# Substitutions in a minibinder against Klebsiella pneumoniae LigB

The target is the NAD-dependent DNA ligase LigB of Klebsiella pneumoniae.

Target sequence: MSSKSALNVDGVGENLWRVIQQQNPMTHIFSWLALTVEQLQAVPGISAARGQHLWHQFDLIRKRPFIRWVLAMGIPVPQGALAQLESENWHLLAAKSEAQWRTLPGVGEIRARQLVAFLHHPDVVALAQWLSGQRIPGF

Starting binder sequence: SEEEDQDFGFDMFMYMALSMMEQLLEQLKEAKKKGAPKSELERLMFKAKRFKYAVENVIKQGKDLLGFPDPSESSKYKKRLEKLIDKFEEVYQ

Structure prediction before any mutation:
Amino acid sequence: MSSKSALNVDGVGENLWRVIQQQNPMTHIFSWLALTVEQLQAVPGISAARGQHLWHQFDLIRKRPFIRWVLAMGIPVPQGALAQLESENWHLLAAKSEAQWRTLPGVGEIRARQLVAFLHHPDVVALAQWLSGQRIPGF
Amino acid sequence: SEEEDQDFGFDMFMYMALSMMEQLLEQLKEAKKKGAPKSELERLMFKAKRFKYAVENVIKQGKDLLGFPDPSESSKYKKRLEKLIDKFEEVYQ
Repeated sequence: MSSKSALNVDGVGENLWRVIQQQNPMTHIFSWLALTVEQLQAVPGISAARGQHLWHQFDLIRKRPFIRWVLAMGIPVPQGALAQLESENWHLLAAKSEAQWRTLPGVGEIRARQLVAFLHHPDVVALAQWLSGQRIPGF
Repeated sequence: SEEEDQDFGFDMFMYMALSMMEQLLEQLKEAKKKGAPKSELERLMFKAKRFKYAVENVIKQGKDLLGFPDPSESSKYKKRLEKLIDKFEEVYQ
């Protein structure tokens, strides 16, 4: 059965990603940003043309807004607060105090503590720094 | 065509996040079996929680503000996430 995804075969999107990961071990959720055209083209089942297309798609994703990346990092922000964060950058976001977080809709004392802890966690800080090195907007 | 590109990014993100959670689950099982210190188990659980929030954020909160696709196609990912969370809790206990 052919895939209905941009990768053209039913189930091949998941299967193809598995093969990509097997050939190119991922150390974090965004490791795929560092894949080169050559690395994608070397994956079994990826033609030269498909490898260029995948790389182009990954390159287009780089331009997604800052807040999309932060959501994909797993920030525990309630839905009501998202609009207030749309124009932020990492520096401003990570500098917010618990009191500042509590001014946002849906953010109480426990959630504010979670948000500060998340943004200061060494793994999260390292991930943000890595995204900065990849020239992702806002980091 | 932009809708197709967003669907590609959505499915790829979901598959990657859930696959990494499955790998973390295996690491948690192995660490528990080997008697790893509680701090190591908690570190693995924190990573899993980040992926949980990441998947939930993209499913539940992305459409209106971020241009993610309508989550009508997300039920399979939500079910897979819920099953994984149950397994993490079972193993951690």

All structures and binding effects described here are computed predictions, not measurements.

## Arginine 50 to leucine, phenylalanine 68 to tryptophan

Once arginine 50 becomes leucine and phenylalanine 68 becomes tryptophan, the predicted interaction stays like that of the starting design, our first template. In binder helix 2, Leu50 keeps arginine's contact with target Phe118 and adds Val124. The loop residue Trp68 trades target Arg68 for Ile61. Neither is retained.

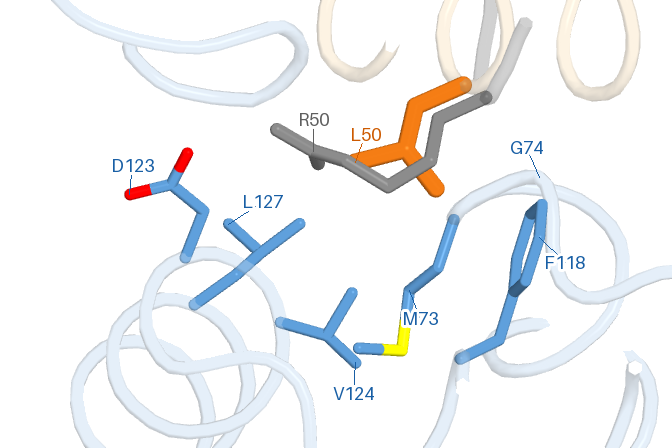
Arginine 50 to leucine near target Phe118 and Val124, with the old side chain gray, the new one orange and target residues blue. Each close-up shows one of several predicted models, with close polar atoms joined by dashes; the text goes by what most predictions agree on, which may be fewer bonds.

## Phenylalanine 68 to tyrosine

For the phenylalanine 68 to tyrosine variant, predicted binding is on a par with the template. Phenylalanine rests against target Arg68, whereas tyrosine finds no lasting partner, so this loop contact appears dispensable.

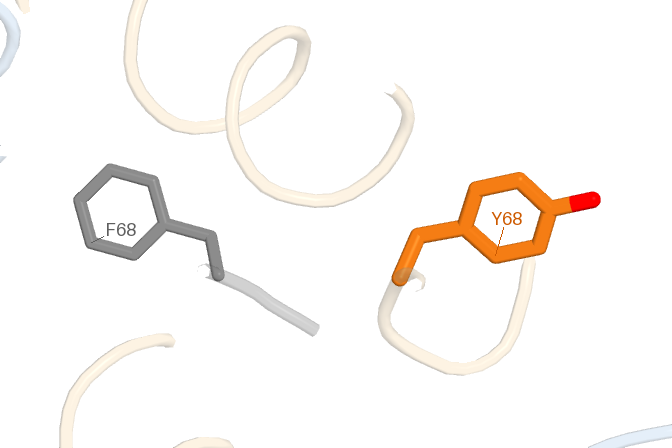
Phenylalanine 68 to tyrosine, old binder overlaid on the new pose, with no target residue close enough to draw.

## Lysine 60 to leucine, glutamine 61 to phenylalanine

Changing lysine 60 to leucine and glutamine 61 to phenylalanine probably makes no difference to predicted binding. In helix 2, Leu60 loses lysine's faint contact with target Gln79. Phe61 keeps target Gln79 and Leu82 and adds Leu71, without evident benefit.

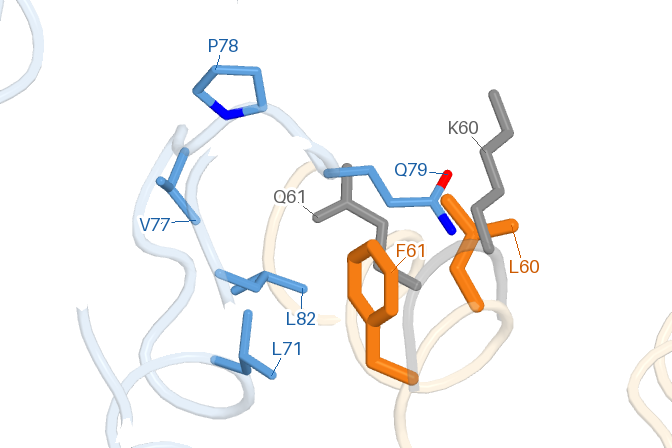
Lysine 60 to leucine and glutamine 61 to phenylalanine, near target Leu71, Gln79 and Leu82.

## Aspartate 5 to glutamate

The aspartate 5 to glutamate variant's predicted affinity stays level with the template. The longer acid in helix 1 settles against target Gln57, which aspartate only grazes, but this seems to add little.

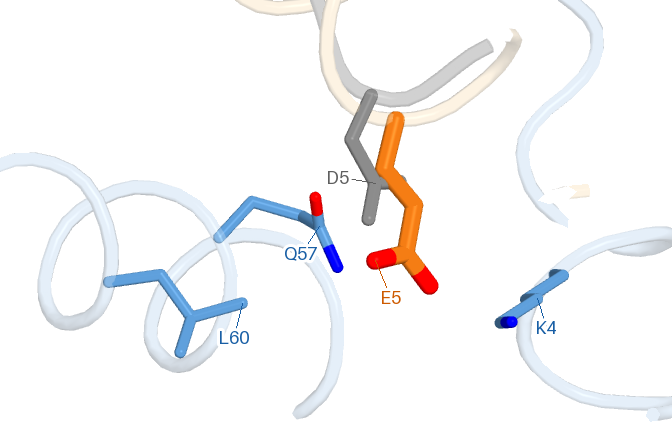
Aspartate 5 to glutamate, near target Lys4, Gln57 and Leu60.

## Isoleucine 59 to leucine, glutamine 61 to glycine

Grafting isoleucine 59 to leucine and glutamine 61 to glycine onto the template leaves its modelled grip unchanged. Neither residue at 59 engages the target, and Gly61 gives up target Gln79 and Leu82. With both a ring and glycine tolerated, position 61 seems to contribute little.

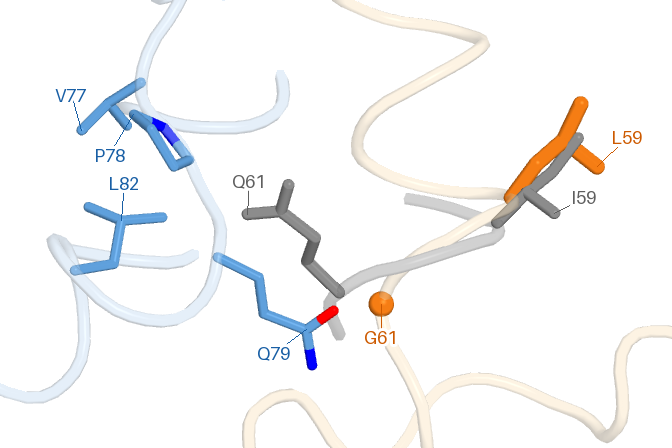
Isoleucine 59 to leucine and glutamine 61 to glycine, near target Gln79 and Leu82.

## Tyrosine 15 to glutamine, arginine 50 to phenylalanine

Once tyrosine 15 becomes glutamine and arginine 50 becomes phenylalanine, the predicted interaction is undermined. In helix 1, Gln15 keeps target Glu14 and Trp17 and adds a hydrogen bond to Glu14. Phe50 adds target Met73 and Val124 to Phe118. These contacts do not explain the loss, and either substitution could be responsible.

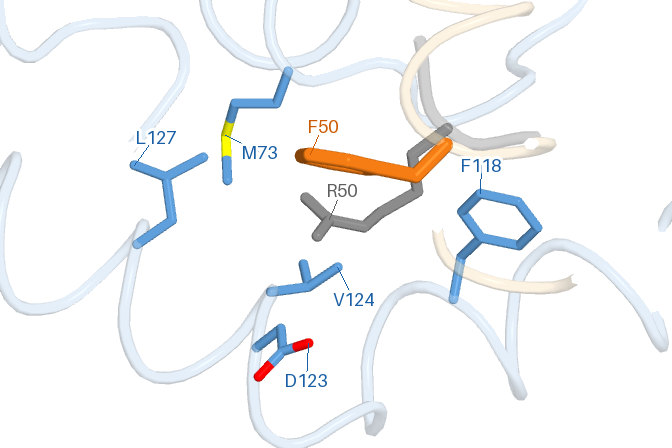
Arginine 50 to phenylalanine, near target Met73, Phe118 and Val124.

## Methionine 16 to glutamine

For the methionine 16 to glutamine variant, the predicted result is a gain over the template. This helix 1 position keeps target Ile29 and Trp32 and exchanges Trp17 for Met26. Glutamine is similar in length to methionine, and its polar tip may better suit the edge of the target's loop. Elsewhere, binder Phe13 reaches target Phe30, and binder Arg50 forms a salt bridge with target Asp123. This variant becomes the template.

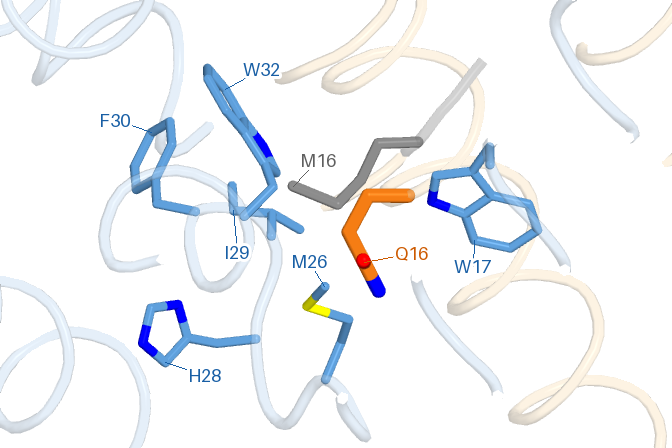
Methionine 16 to glutamine, near target Trp17, Met26, Ile29 and Trp32.

## Glutamine 23 to asparagine, asparagine 57 to glutamate

Changing glutamine 23 to asparagine and asparagine 57 to glutamate probably has no effect on predicted binding. Asn23 loses a marginal contact with target Gln21. Glu57, lacking a side-chain donor, loses asparagine's hydrogen bonds to the target backbone at Leu71 and Ile75 but still leans on Leu71. New bonds from binder Gln16 to the target backbone at His28 and Ile29 may compensate.

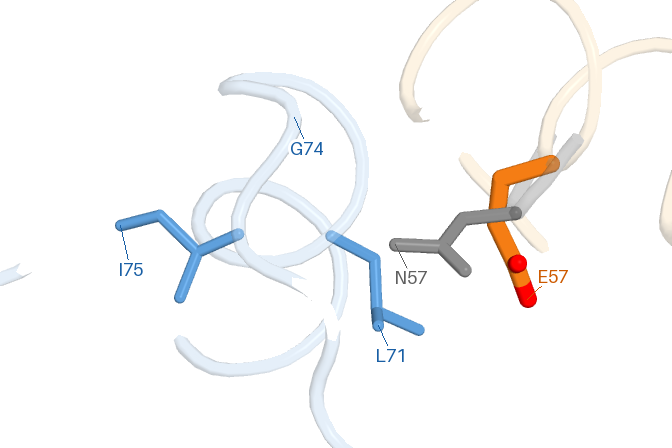
Asparagine 57 to glutamate, near target Leu71, Gly74 and Ile75.

## Phenylalanine 8 to leucine

The phenylalanine 8 to leucine variant's affinity is expected to match the template's. The ring in helix 1 touches target Leu16, Ile20, Leu54 and Phe58, while leucine keeps only Leu54. A smaller hydrophobic residue apparently suffices, although the template keeps phenylalanine.

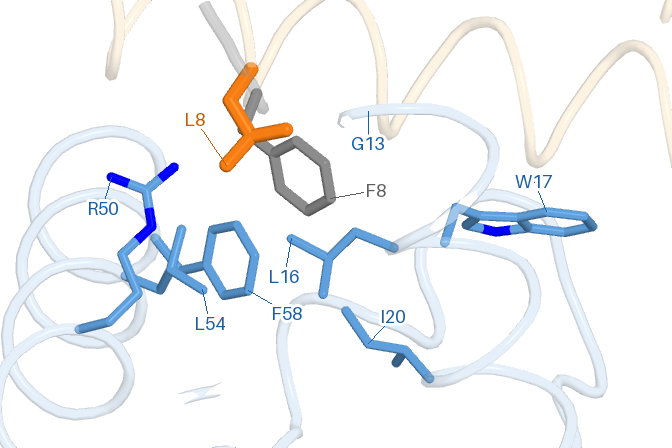
Phenylalanine 8 to leucine, near target Leu16, Ile20, Leu54 and Phe58.

## Aspartate 7 to glutamate, alanine 17 to arginine

Grafting aspartate 7 to glutamate and alanine 17 to arginine onto the template loosens its predicted grip. Neither acid at 7 engages the target. Where alanine only brushes target Ile29, Arg17 presses against it and hydrogen bonds to the backbone of target Ala72. The binder's Phe13 and Gln16 lose target Phe30 and Met26, respectively. Arginine may crowd this nonpolar patch, though its effect is not isolated.

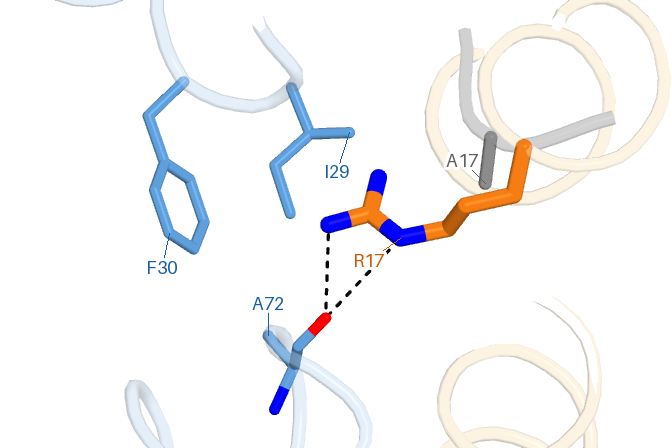
Alanine 17 to arginine, near target Ile29, Phe30 and Ala72.

## Glutamine 16 to tyrosine, alanine 54 to glycine

Once glutamine 16 becomes tyrosine and alanine 54 becomes glycine, the modelled interaction weakens. Tyr16 keeps glutamine's partners and adds target Trp17, Gln21 and a hydrogen bond to the His28 backbone, but binder Met12, Phe13 and Met20 lose contacts. Gly54, like alanine, only skims the target around Ala72. The ring may displace its neighbours, or glycine may destabilize helix 2.

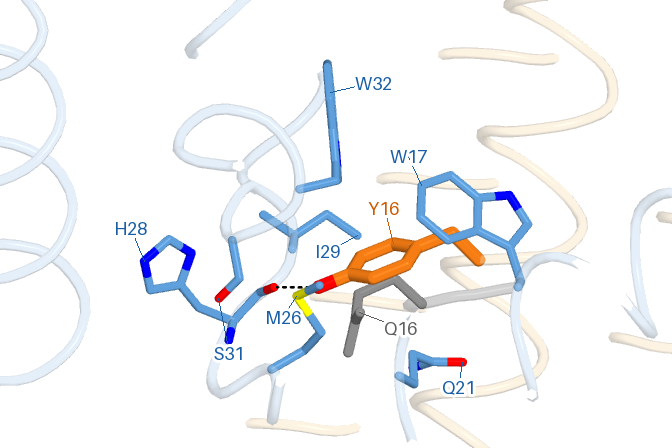
Glutamine 16 to tyrosine, near target Trp17, Gln21, Met26 and His28.

## Aspartate 11 to histidine, aspartate 64 to glutamate

For the variant with aspartate 11 to histidine and aspartate 64 to glutamate, predicted binding surpasses the template. Position 11 has no lasting target contact before or after. In helix 2, Asp64 makes a backbone hydrogen bond with target Arg68, whereas the longer Glu64 forms a salt bridge with it. That pairing is a plausible cause, but His11 may also contribute. Both substitutions enter the template.

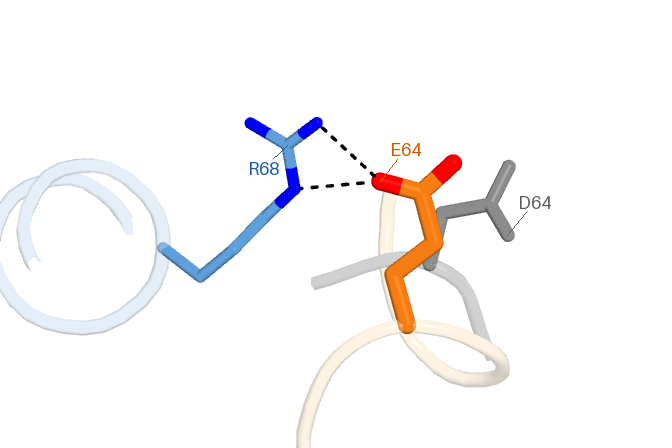
Aspartate 64 to glutamate, beside target Arg68.

## Tyrosine 15 to serine

Changing tyrosine 15 to serine probably impairs predicted binding. Tyrosine covers target Gly13, Glu14 and Trp17 and hydrogen bonds to the Glu14 backbone, while serine keeps only Trp17. Together with the earlier glutamine variant, this suggests that the target helix favors a broad aromatic surface here.

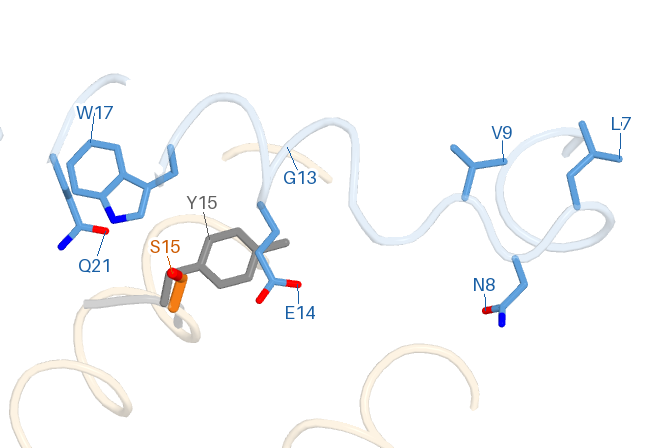
Tyrosine 15 to serine, near target Gly13, Glu14 and Trp17.

## Aspartate 5 to isoleucine

The aspartate 5 to isoleucine variant's predicted affinity sinks below the template. In this template, Asp5 forms a salt bridge with target Arg50 and lies against His53 and Leu54. Isoleucine touches target Leu60 instead, and the binder shifts. Since glutamate was tolerated earlier, negative charge may help position helix 1.

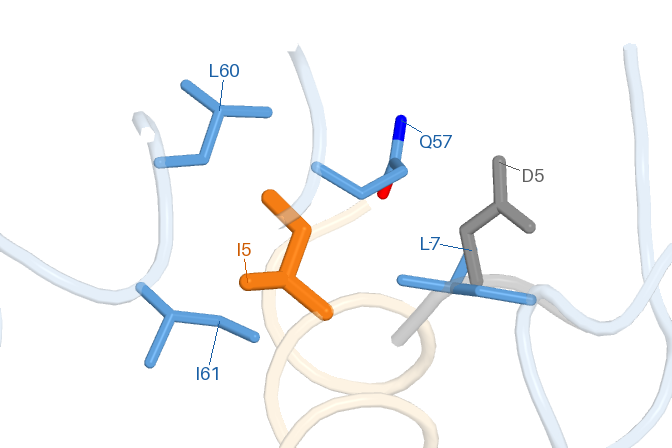
Aspartate 5 to isoleucine, old binder overlaid on the new pose, near target Gln57, Leu60 and Ile61.

## Leucine 65 to isoleucine

Grafting leucine 65 to isoleucine onto the template weakens its modelled hold. Leucine in helix 2 rests against target Arg68, but isoleucine makes no lasting contact. Branching closer to the backbone may shorten its reach and suit the helix less well.

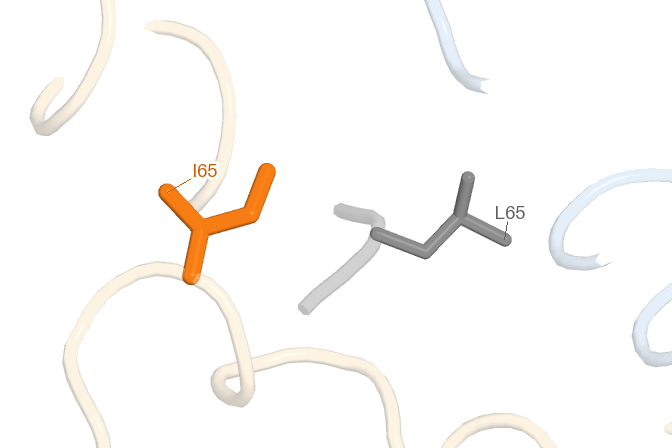
Leucine 65 to isoleucine, old binder overlaid on the new pose, with no target residue close enough to draw.

## Glutamate 2 to aspartate, leucine 65 to isoleucine

Once glutamate 2 becomes aspartate and leucine 65 becomes isoleucine, the predicted interaction suffers. The shorter Asp2 loses target His53, and Ile65 again loses target Arg68. The binder shifts, and its Asp5 parts from target Arg50. Because Ile65 is unfavorable alone, the role of Asp2 remains uncertain.

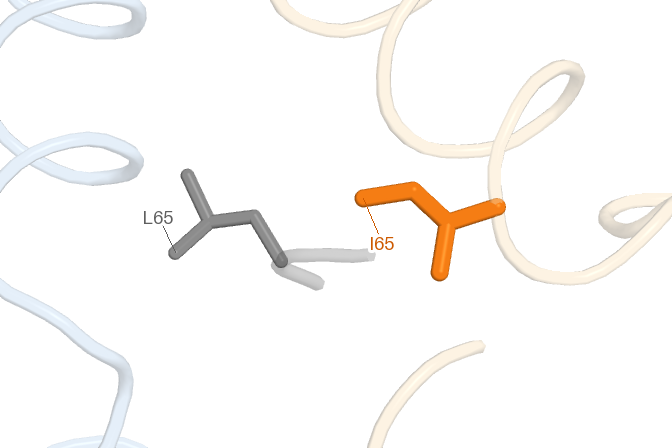
Leucine 65 to isoleucine in the paired variant, old binder overlaid on the new pose, with no target residue close enough to draw.

## Glycine 9 to isoleucine, tyrosine 53 to asparagine

For the variant with glycine 9 to isoleucine and tyrosine 53 to asparagine, predicted binding falls short of the template. In helix 1, Ile9 presses on target Trp32, Phe58 and Ile61, which glycine merely approaches, and on Gln57. In helix 2, Asn53 stays against target Gly74 and bonds to its backbone, but loses tyrosine's contact with Pro76 and hydrogen bond to Arg111. Either change could be costly.

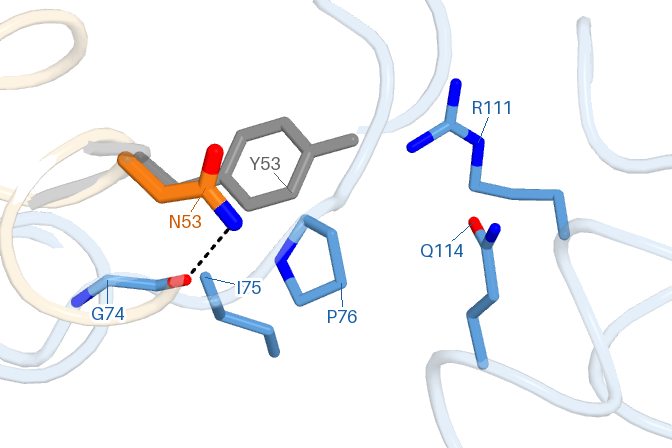
Tyrosine 53 to asparagine, near target Gly74, Pro76 and Arg111.

## Glycine 9 to isoleucine

Changing glycine 9 to isoleucine alone probably reduces predicted binding. Ile9 again meets target Trp32, Gln57, Phe58 and Ile61, while binder Met12 and Phe13 lose target Ile20 and Trp32, respectively. Glycine likely lets helix 1 sit close, with isoleucine acting as a wedge. This could also account for the preceding result, leaving the effect of Asn53 unresolved.

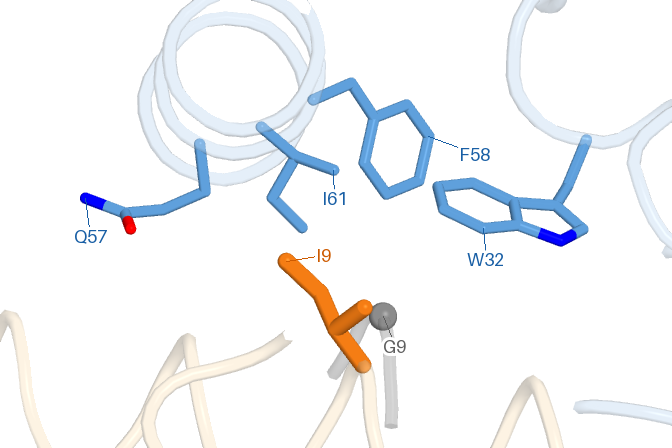
Glycine 9 to isoleucine, near target Trp32, Gln57, Phe58 and Ile61.

## Arginine 50 to histidine

The arginine 50 to histidine variant's computed affinity stays level with the template. Histidine keeps target Phe118 but loses Val124 and the Asp123 salt bridge. It gains target Pro76 and a hydrogen bond to the Gly74 backbone, which may balance those losses. Arginine stays.

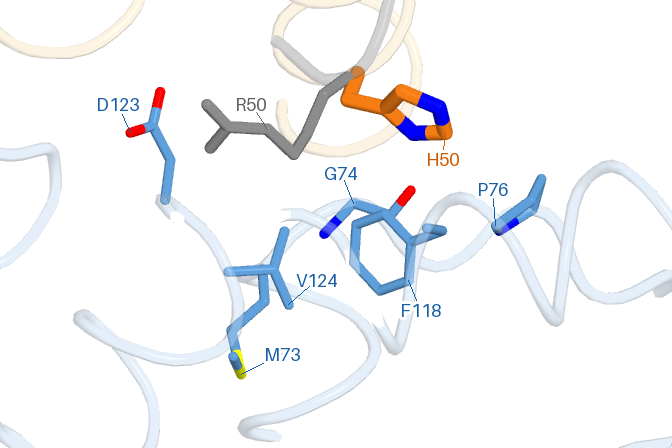
Arginine 50 to histidine, near target Gly74, Pro76, Phe118 and Asp123.

## The resulting design

The best design carries methionine 16 to glutamine, aspartate 11 to histidine and aspartate 64 to glutamate. It is predicted to bind better than the starting design, with a confidently modelled interface.

Final binder sequence: SEEEDQDFGFHMFMYQALSMMEQLLEQLKEAKKKGAPKSELERLMFKAKRFKYAVENVIKQGKELLGFPDPSESSKYKKRLEKLIDKFEEVYQ

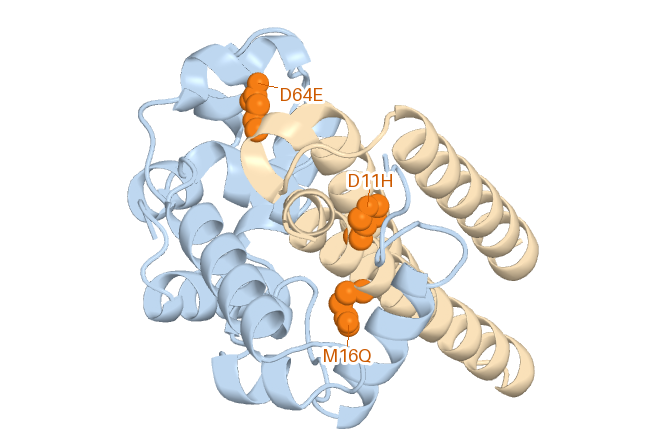
The final complex, target pale blue and binder pale orange, with side chains that differ from the start as orange spheres.

## What the target wants from a binder

In binder helix 1, the predictions favor an acid at 5 near target Arg50, glycine at 9, tyrosine at 15 against target Glu14 and Trp17, and glutamine at 16 beside target Met26 and Ile29. Binder Phe8, Met12, Phe13 and Met20 supply hydrophobic packing, with leucine also tolerated at 8.

In helix 2, they favor leucine at 65 and glutamate at 64, both facing target Arg68, although Glu64 is supported only alongside His11. Binder Arg50, Tyr53 and Asn57 contribute polar contacts, but 50 and 57 accept alternatives, as do 61 and loop position 68.

The predictions argue against isoleucine at binder positions 5, 9 or 65 and serine at 15, and less certainly against bulky residues at 16 or 17. Added contacts alone are a poor guide, since a larger side chain can gain partners while its neighbours lose theirs.